Client: The target is dUTP diphosphatase, a bacterial enzyme, and the binder is a 91-residue minibinder. Which surface of the target does the binder cover?
Target: MGRRFAVVSAYQGRGVTLPRRHTPQAAGYDLAAAETVVIAPGEVALVPTGLKAYLEPGEVLKVYIRSSLAVRRRLTMANGVGIIDADYVDNPDNEGHILLALENRGTDPQVVEAGERVAQGIFERYLTVDEDAPAGDGRSGGFGSTGSGAAGR
Starting binder: MLLSKLPVPPGQSLEEFFASAQREIEEARARGESGDEAAERIIERLFAGAPPPTRRQGKEQYRRFFRAMRRLPPEKARRVIRRAERHLARR

Here is the predicted structure of the unmutated complex.
Amino acid sequence: MGRRFAVVSAYQGRGVTLPRRHTPQAAGYDLAAAETVVIAPGEVALVPTGLKAYLEPGEVLKVYIRSSLAVRRRLTMANGVGIIDADYVDNPDNEGHILLALENRGTDPQVVEAGERVAQGIFERYLTVDEDAPAGDGRSGGFGSTGSGAAGR
Amino acid sequence: MLLSKLPVPPGQSLEEFFASAQREIEEARARGESGDEAAERIIERLFAGAPPPTRRQGKEQYRRFFRAMRRLPPEKARRVIRRAERHLARR
């Protein structure tokens, strides 16, 4: 009920904890890898978080890679900023599992360890155009727009 | 690649198997063999009894794994695996 994170069924009991903000004034919730992933140079790997997110109407969850990974380890989110739509959670394909598509742009393998914070999520309100009419013909048909990959798109 | 998906010999943890494999590869390299050649022998042994579809997929996965892990300092590679297994051991 309401805006929250939850653990997807596949990761129940496997050490996934709900995200927290690290300081009282932090805007983002830290998202950690649910499992250890080795990412070879040039590879894009899907890093599971074990999490899903419920949003209030008119909200989006935007997911950003942490600066330390980007600057010092040359890991990027392949899709830039992850967009998690309110329709993504509990979808029949993957339950709304938030996956991080990390690209290793360096020349050495990178290890993202289980429990390591790799991204942050910020909940935001969004606006729509006047005379808005969503293009979808049903919730089950949103595969491309919701994406089963990193950050919903 | 997810470490939880790597098959290991019966009766061994991934940490135990990797430590043994790492030593075998280093000894072979000291004799002038490439790391890929040494890893291939270990992989062939690991999958010797597996059905063909599983064997092919598993071998390719392990080739990528050993190649990546050899790019890390040996002690770091072992620590990564140890930590990953501790995390996978549910509490």

Consultant: Two neighboring stretches of the target: A34 to V38, with P48 close by, and T107 to A114. The surface mixes nonpolar residues (V38, P48, P109, V111, A114) with acidic ones (E35, D108, E113). The binder's first loop, M1 to S4, runs along E35, T36 and V38, with M1 and L3 each forming a backbone-to-backbone hydrogen bond. In helix 3, binder R71 forms a salt bridge with target D108; in helix 4, binder R83 does the same with target E113. Each effect on binding discussed here, like each structure, comes from a computed interface score, not an experiment.

Client: Take L3→V + L72→F + A89→D, three loop positions. What happens?

Consultant: This variant is expected to reduce affinity greatly, so the starting design remains the running best. L3 packs on target T36 and V38, L72 packs on P109, and A89 has no steady contact. With the edits, the model finds no placement reliable enough to read contacts from. Phenylalanine's extra bulk may strain the fit at 72, but the three edits can't be separated.

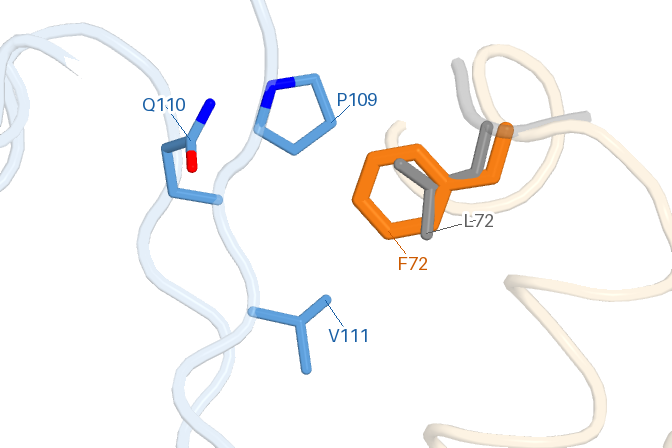
L72→F, old side chain gray and new one orange, laid onto the earlier design's pose beside target residues P109, Q110 and V111 in blue. In every panel, a dashed line is a polar contact in that particular model; only those that persist from model to model count as bonds in the text.

Client: Now L2→I + L3→V in the first loop, with R64→I in helix 3.

Consultant: Affinity is expected to be greatly enhanced, and all three edits carry forward into the new running best. I2 still packs on E35 but leaves P48; V3 keeps its backbone hydrogen bond and its packing on T36 but leaves V38. R64 had no steady contact, whereas I64 packs on target A40 and P109. Nearby, R67 and A68 now reach P109, while R71 and L72 leave it. A likely reason is that a nonpolar side chain suits A40 and P109 better than a charged one, though no variant tests I64 alone.

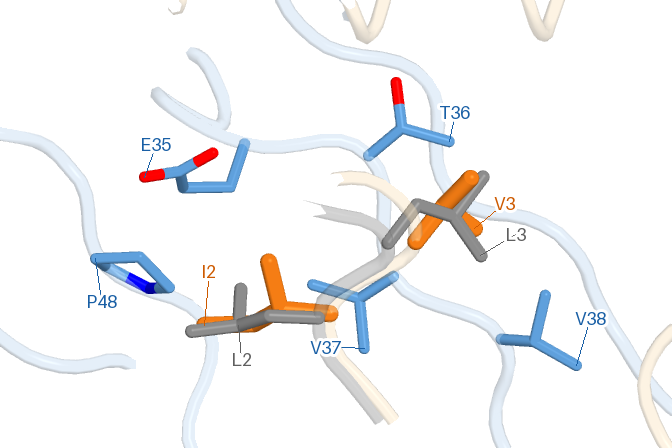
L2→I and L3→V beside target residues E35, T36, V37, V38 and P48.

Client: On that background, L72→F + A89→D return, joined by I81→V in helix 4. Does the outcome differ from the first variant?

Consultant: No, this too is expected to reduce affinity greatly, and the running best stands. None of the three original residues has a steady target contact, and the edited binder has no dependable pose, so the contacts don't explain the result. L72→F and A89→D are common to both variants, which makes them the natural suspects without saying which one matters.

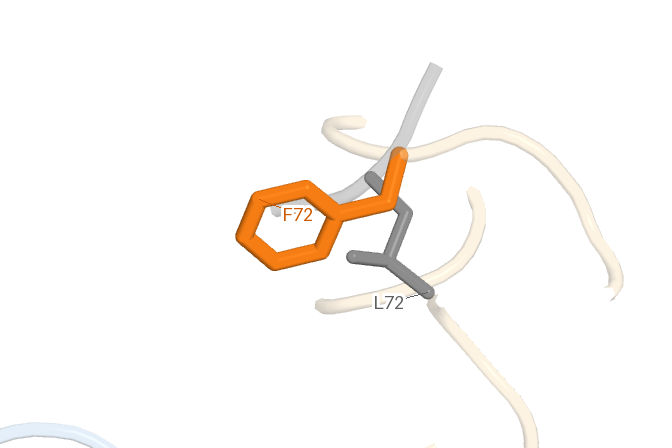
L72→F laid onto the earlier design's pose, with no target residue close enough to be drawn.

Client: What about R83→A + H87→G + A89→D, from helix 4 into the final loop?

Consultant: It is expected to reduce affinity, and the running best is kept. R83 holds a salt bridge with target E113, and its side chain hydrogen-bonds to the backbone of A114; A83 has no steady contact. H87 gives up its packing on A114 for a faint touch on R14 as glycine. In return, D89 packs on R14, and L88 gains G15 and A114. Losing the positive charge opposite E113 probably outweighs those gains.

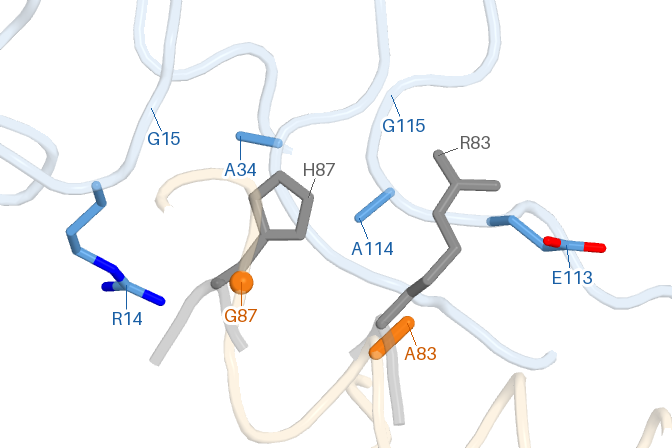
R83→A and H87→G beside target residues R14, G15, A34, E113, A114 and G115.

Client: Next, I2→V + R71→K + A84→I: first loop, helix 3 and helix 4.

Consultant: A large drop in affinity is expected, so nothing is carried forward. V2 still packs on E35, but K71 makes no steady contact where R71 had packed on and salt-bridged D108. I84 moves from T36 to V38. The whole pose shifts, and I64 loses both A40 and P109. The larger side chain at 84 may force that shift, though the other edits could contribute.

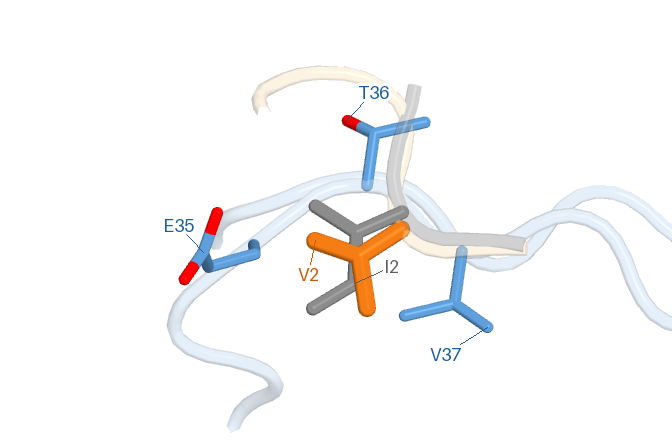
I2→V beside target residues E35, T36 and V37.

Client: And I2→K + V3→A + A84→S?

Consultant: This variant is also expected to reduce affinity greatly, leaving the running best as it was. I2 packs on E35, while V3 and A84 both pack on T36; afterwards the model can't place the binder with confidence. All three edits trim nonpolar character where the binder meets this strip, a plausible cost that can't be assigned to one position.

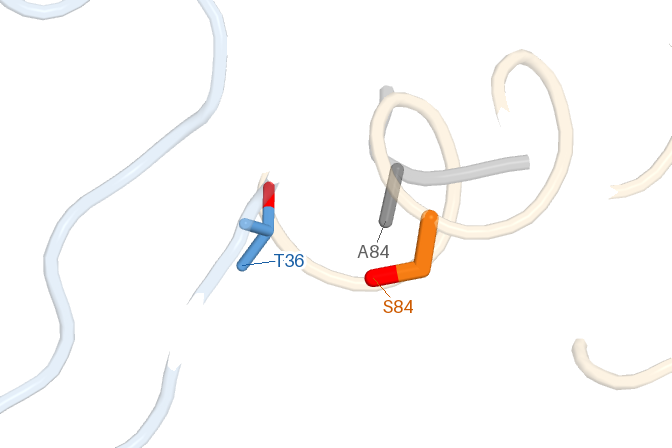
A84→S laid onto the earlier design's pose, beside target residue T36.

Client: Consider S4→Y + A68→M + R91→Y, spread over the first loop, helix 3 and the C-terminal end.

Consultant: Affinity is expected to fall greatly, and the edits are dropped. S4 only grazes E35. A68 packs on V38 and P109, and R91 packs on R14 while its side chain hydrogen-bonds to the backbone of A10. No trustworthy pose shows what replaces these contacts. Methionine is much larger than alanine, so crowding at 68 is one possibility.

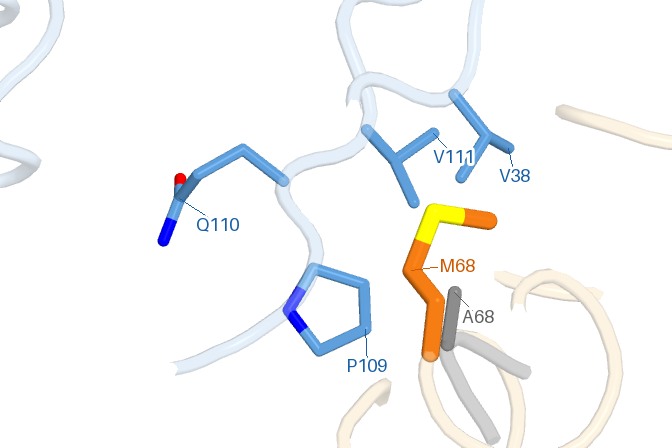
A68→M laid onto the earlier design's pose, beside target residues V38, P109, Q110 and V111.

Client: How does I64→R + M69→L + H87→S fare, with two edits in helix 3 and one in the final loop?

Consultant: Expect greatly reduced affinity; the running best is unchanged. I64 packs on A40 and P109, M69 has only a weak contact with V111, and H87 packs on A114. The edited complex has no clear predicted arrangement. Putting a charge back at 64, against nonpolar neighbors, is the likeliest problem, but the other edits remain possible causes.

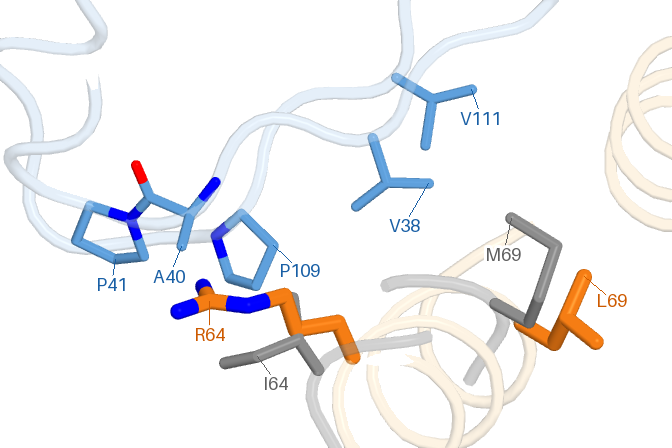
I64→R and M69→L laid onto the earlier design's pose, beside target residues V38, A40, P41, P109 and V111.

Client: Position 64 again, now aromatic: I64→F + A84→Q + L88→Q.

Consultant: This is expected to reduce affinity greatly, and the running best holds. The contacts at stake are I64 on A40 and P109, A84 on T36, and a light touch of L88 on R14. None can be followed into the variant, whose pose is uncertain. Phenylalanine stays nonpolar, so bulk rather than polarity would be the concern at 64; the two glutamines cloud the picture.

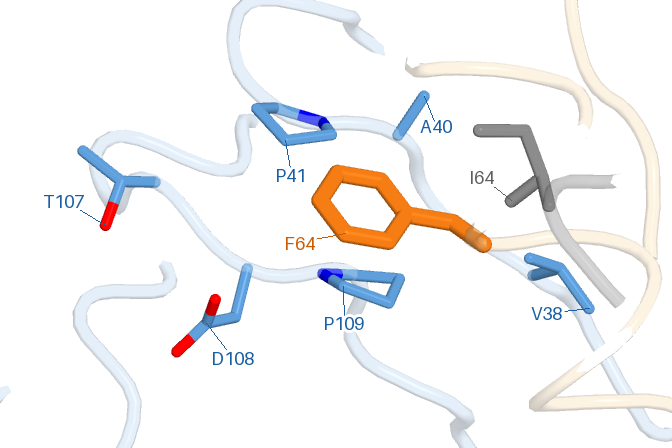
I64→F beside target residues V38, A40, P41, T107, D108 and P109.

Client: What of V80→T + R83→L + L88→H?

Consultant: Again affinity is expected to be greatly reduced, with no change to the running best. V80 packs on E113, R83 pairs with that same glutamate and hydrogen-bonds to the backbone of A114, and L88 brushes R14. The model loses a confident pose. Leucine can't supply the positive charge that E113 favors, which may be the main cost.

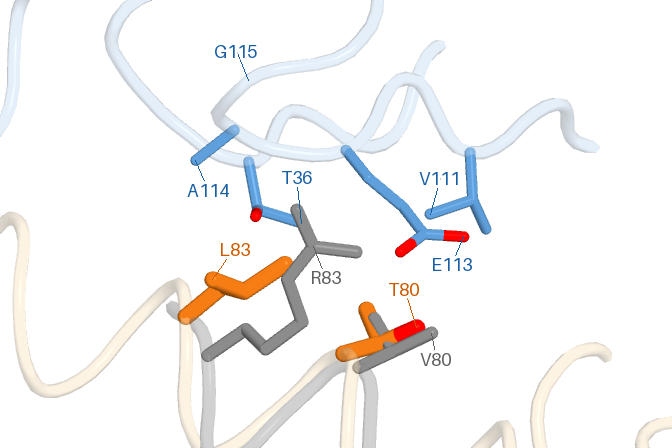
V80→T and R83→L laid onto the earlier design's pose, beside target residues T36, V111, E113, A114 and G115.

Client: Now a set of charge changes: I2→R + R67→E + H87→E.

Consultant: It is expected to reduce affinity, so the running best stays. R2 does well on paper: it forms a salt bridge with E35, a hydrogen bond with Y11 and packing on P48. E67 still packs on P109 but puts a negative charge near D108, and E87 only skims R14, A34 and A114. Repulsion between E67 and D108 may help cancel what R2 gains.

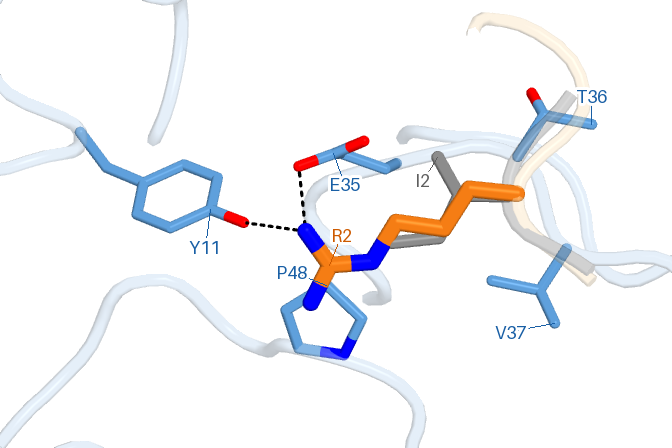
I2→R beside target residues Y11, E35, T36, V37 and P48.

Client: M1→L + V3→I + K76→Y looks conservative in the loop, with a bolder edit in helix 4.

Consultant: Even so, affinity is expected to drop greatly, and the running best remains. M1 and V3 hold backbone hydrogen bonds to V38 and T36 and pack on those residues; K76 lightly touches E113. No firm pose emerges. The loop edits stay nonpolar, so the contacts offer no clear explanation, though tyrosine does remove a positive charge near E113.

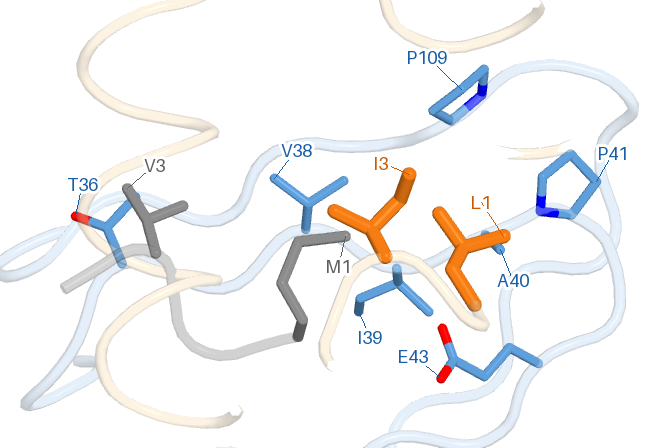
M1→L and V3→I laid onto the earlier design's pose, beside target residues T36, V38, I39, A40, P41, E43 and P109.

Client: And A68→V + V80→L + R83→I, across helices 3 and 4?

Consultant: The variant is expected to reduce affinity greatly, and none of it is kept. A68 sits on V38 and P109, V80 on E113, and R83 bonds with E113 and the backbone of A114. With the edits, the interface can't be modelled confidently. Isoleucine at 83 removes the charge partner for E113, a probable cost, while the larger side chains at 68 and 80 may add to it.

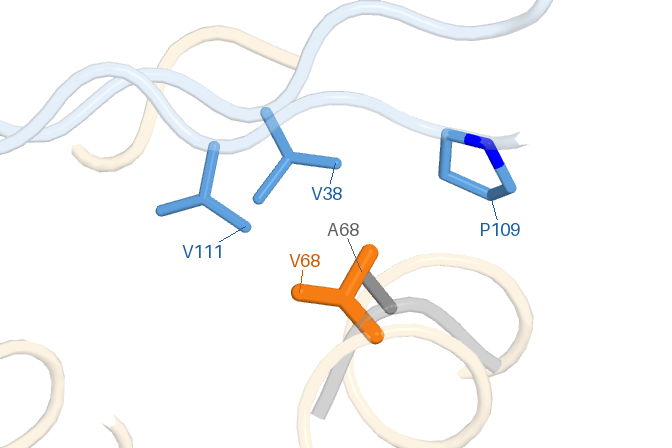
A68→V laid onto the earlier design's pose, beside target residues V38, P109 and V111.

Client: I2→R + H87→E reappear, this time with I64→R.

Consultant: A large loss of affinity is expected, so the running best is retained. R2 again pairs with E35, and E87 hydrogen-bonds to T36 but brings like charge close to E35. R64 abandons A40 and P109 for a faint contact with E43. R67, A68 and A84 lose packing too. The earlier variant with R2 and E87 carried R67→E instead and had a smaller predicted loss, so the charge at 64 is the likelier culprit.

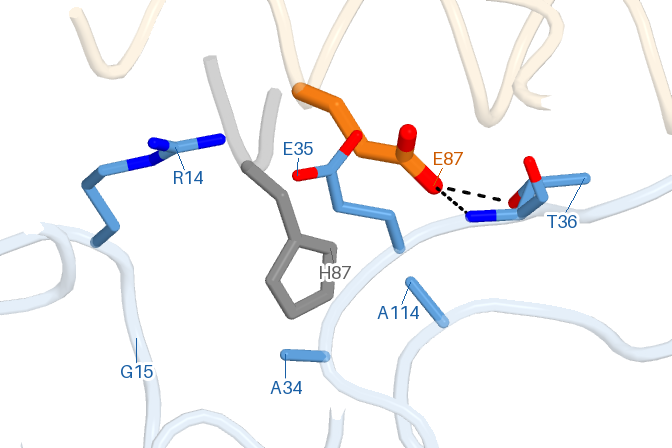
H87→E beside target residues R14, G15, A34, E35, T36 and A114.

Client: Three arginines change in R71→Y + R83→K + R91→S.

Consultant: Together they are expected to reduce affinity greatly; the running best is untouched. R71 salt-bridges D108, R83 salt-bridges E113, and R91 packs on R14 and hydrogen-bonds to the backbone of A10. The edited pose is too unsure to show any successor contacts. Lysine keeps its charge at 83, so the neutral tyrosine opposite D108 is a more obvious weakness.

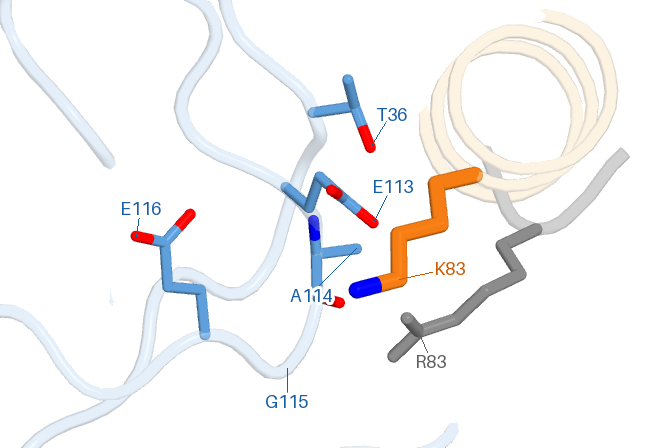
R83→K laid onto the earlier design's pose, beside target residues T36, E113, A114, G115 and E116.

Client: How about M1→F + R67→A + V80→I?

Consultant: Affinity is expected to stay about the same, so the running best is not replaced. F1 preserves both the backbone hydrogen bond and the packing on V38, and I80 still packs on E113. A67 keeps only a trace of R67's contact with P109, and A68 lets go of V38. The swaps at 1 and 80 stay nonpolar, which probably explains why so much survives.

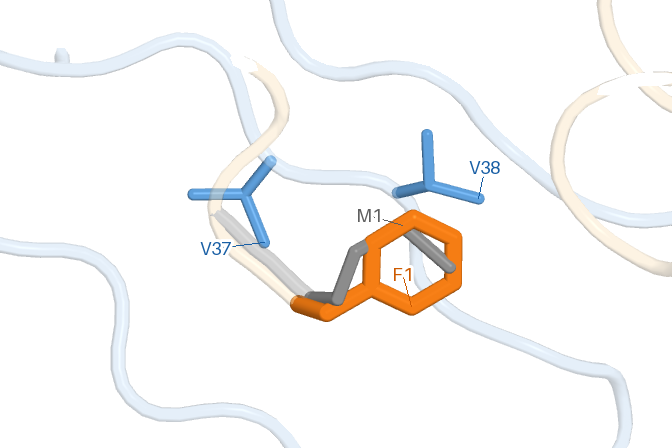
M1→F beside target residues V37 and V38.

Client: Finally for helix 4 and the last loop, I81→V + H87→G + A89→D.

Consultant: This variant is expected to enhance affinity, and its three edits join the running best. Position 81 has no steady contact before or after. G87 gives up A114, but D89 packs on R14, and L88 now packs on G15, V16 and A114; A68 loses V38. Aspartate's negative charge plausibly suits R14. The same G87 and D89 appeared earlier beside R83→A with a predicted loss, which points to the missing arginine there, unless V81 helps here.

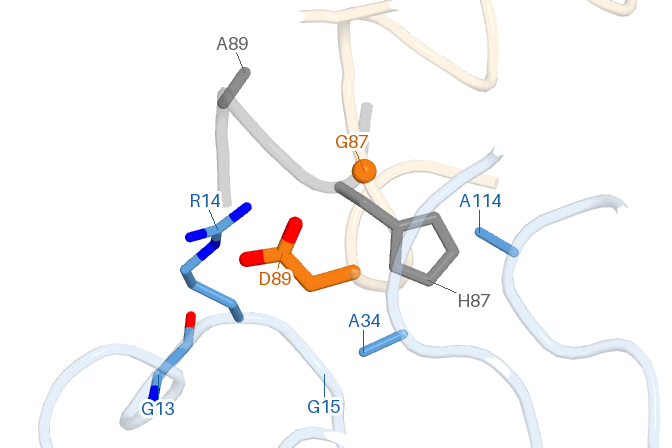
H87→G and A89→D beside target residues G13, R14, G15, A34 and A114.

Client: Where does that leave the design?

Consultant: That running best is the overall best, with a confident predicted interface and affinity expected to be far higher than the start's. It carries I2, V3, I64, V81, G87 and D89.
Final binder: MIVSKLPVPPGQSLEEFFASAQREIEEARARGESGDEAAERIIERLFAGAPPPTRRQGKEQYRIFFRAMRRLPPEKARRVVRRAERGLDRR

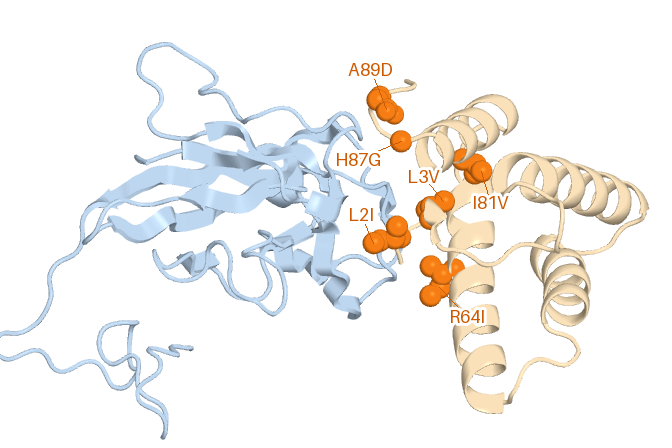
The whole final complex, target pale blue and binder pale orange, with the side chains that differ from the start as orange spheres.

Client: So what does this target want from a binder?

Consultant: The predictions favor a nonpolar first loop, with M1 and V3 bonded backbone-to-backbone to V38 and T36, and I2 on E35. Phenylalanine is tolerated at 1, and arginine at 2 can pair with E35, but only in variants with a predicted loss. Position 64 wants a mid-sized nonpolar side chain against A40 and P109; arginine and phenylalanine there both appear in heavily losing sets. Small alanines are favored at 68, on P109, and at 84, on T36, since every replacement tried came with a large predicted loss, always in company.

Arginine at 71 suits D108. R83 is also worth keeping: every substitution tried coincides with a loss, although its bond to E113 is not among the final design's listed contacts. V80 packs on E113, and isoleucine seems acceptable there. At the end, L88 covers G15, V16, A34 and A114 while D89 meets R14.

What to avoid is negative charge near E35 or D108, charge at 64, and probably phenylalanine at 72. Because edits always came in threes, these remain leanings, not proof about single positions.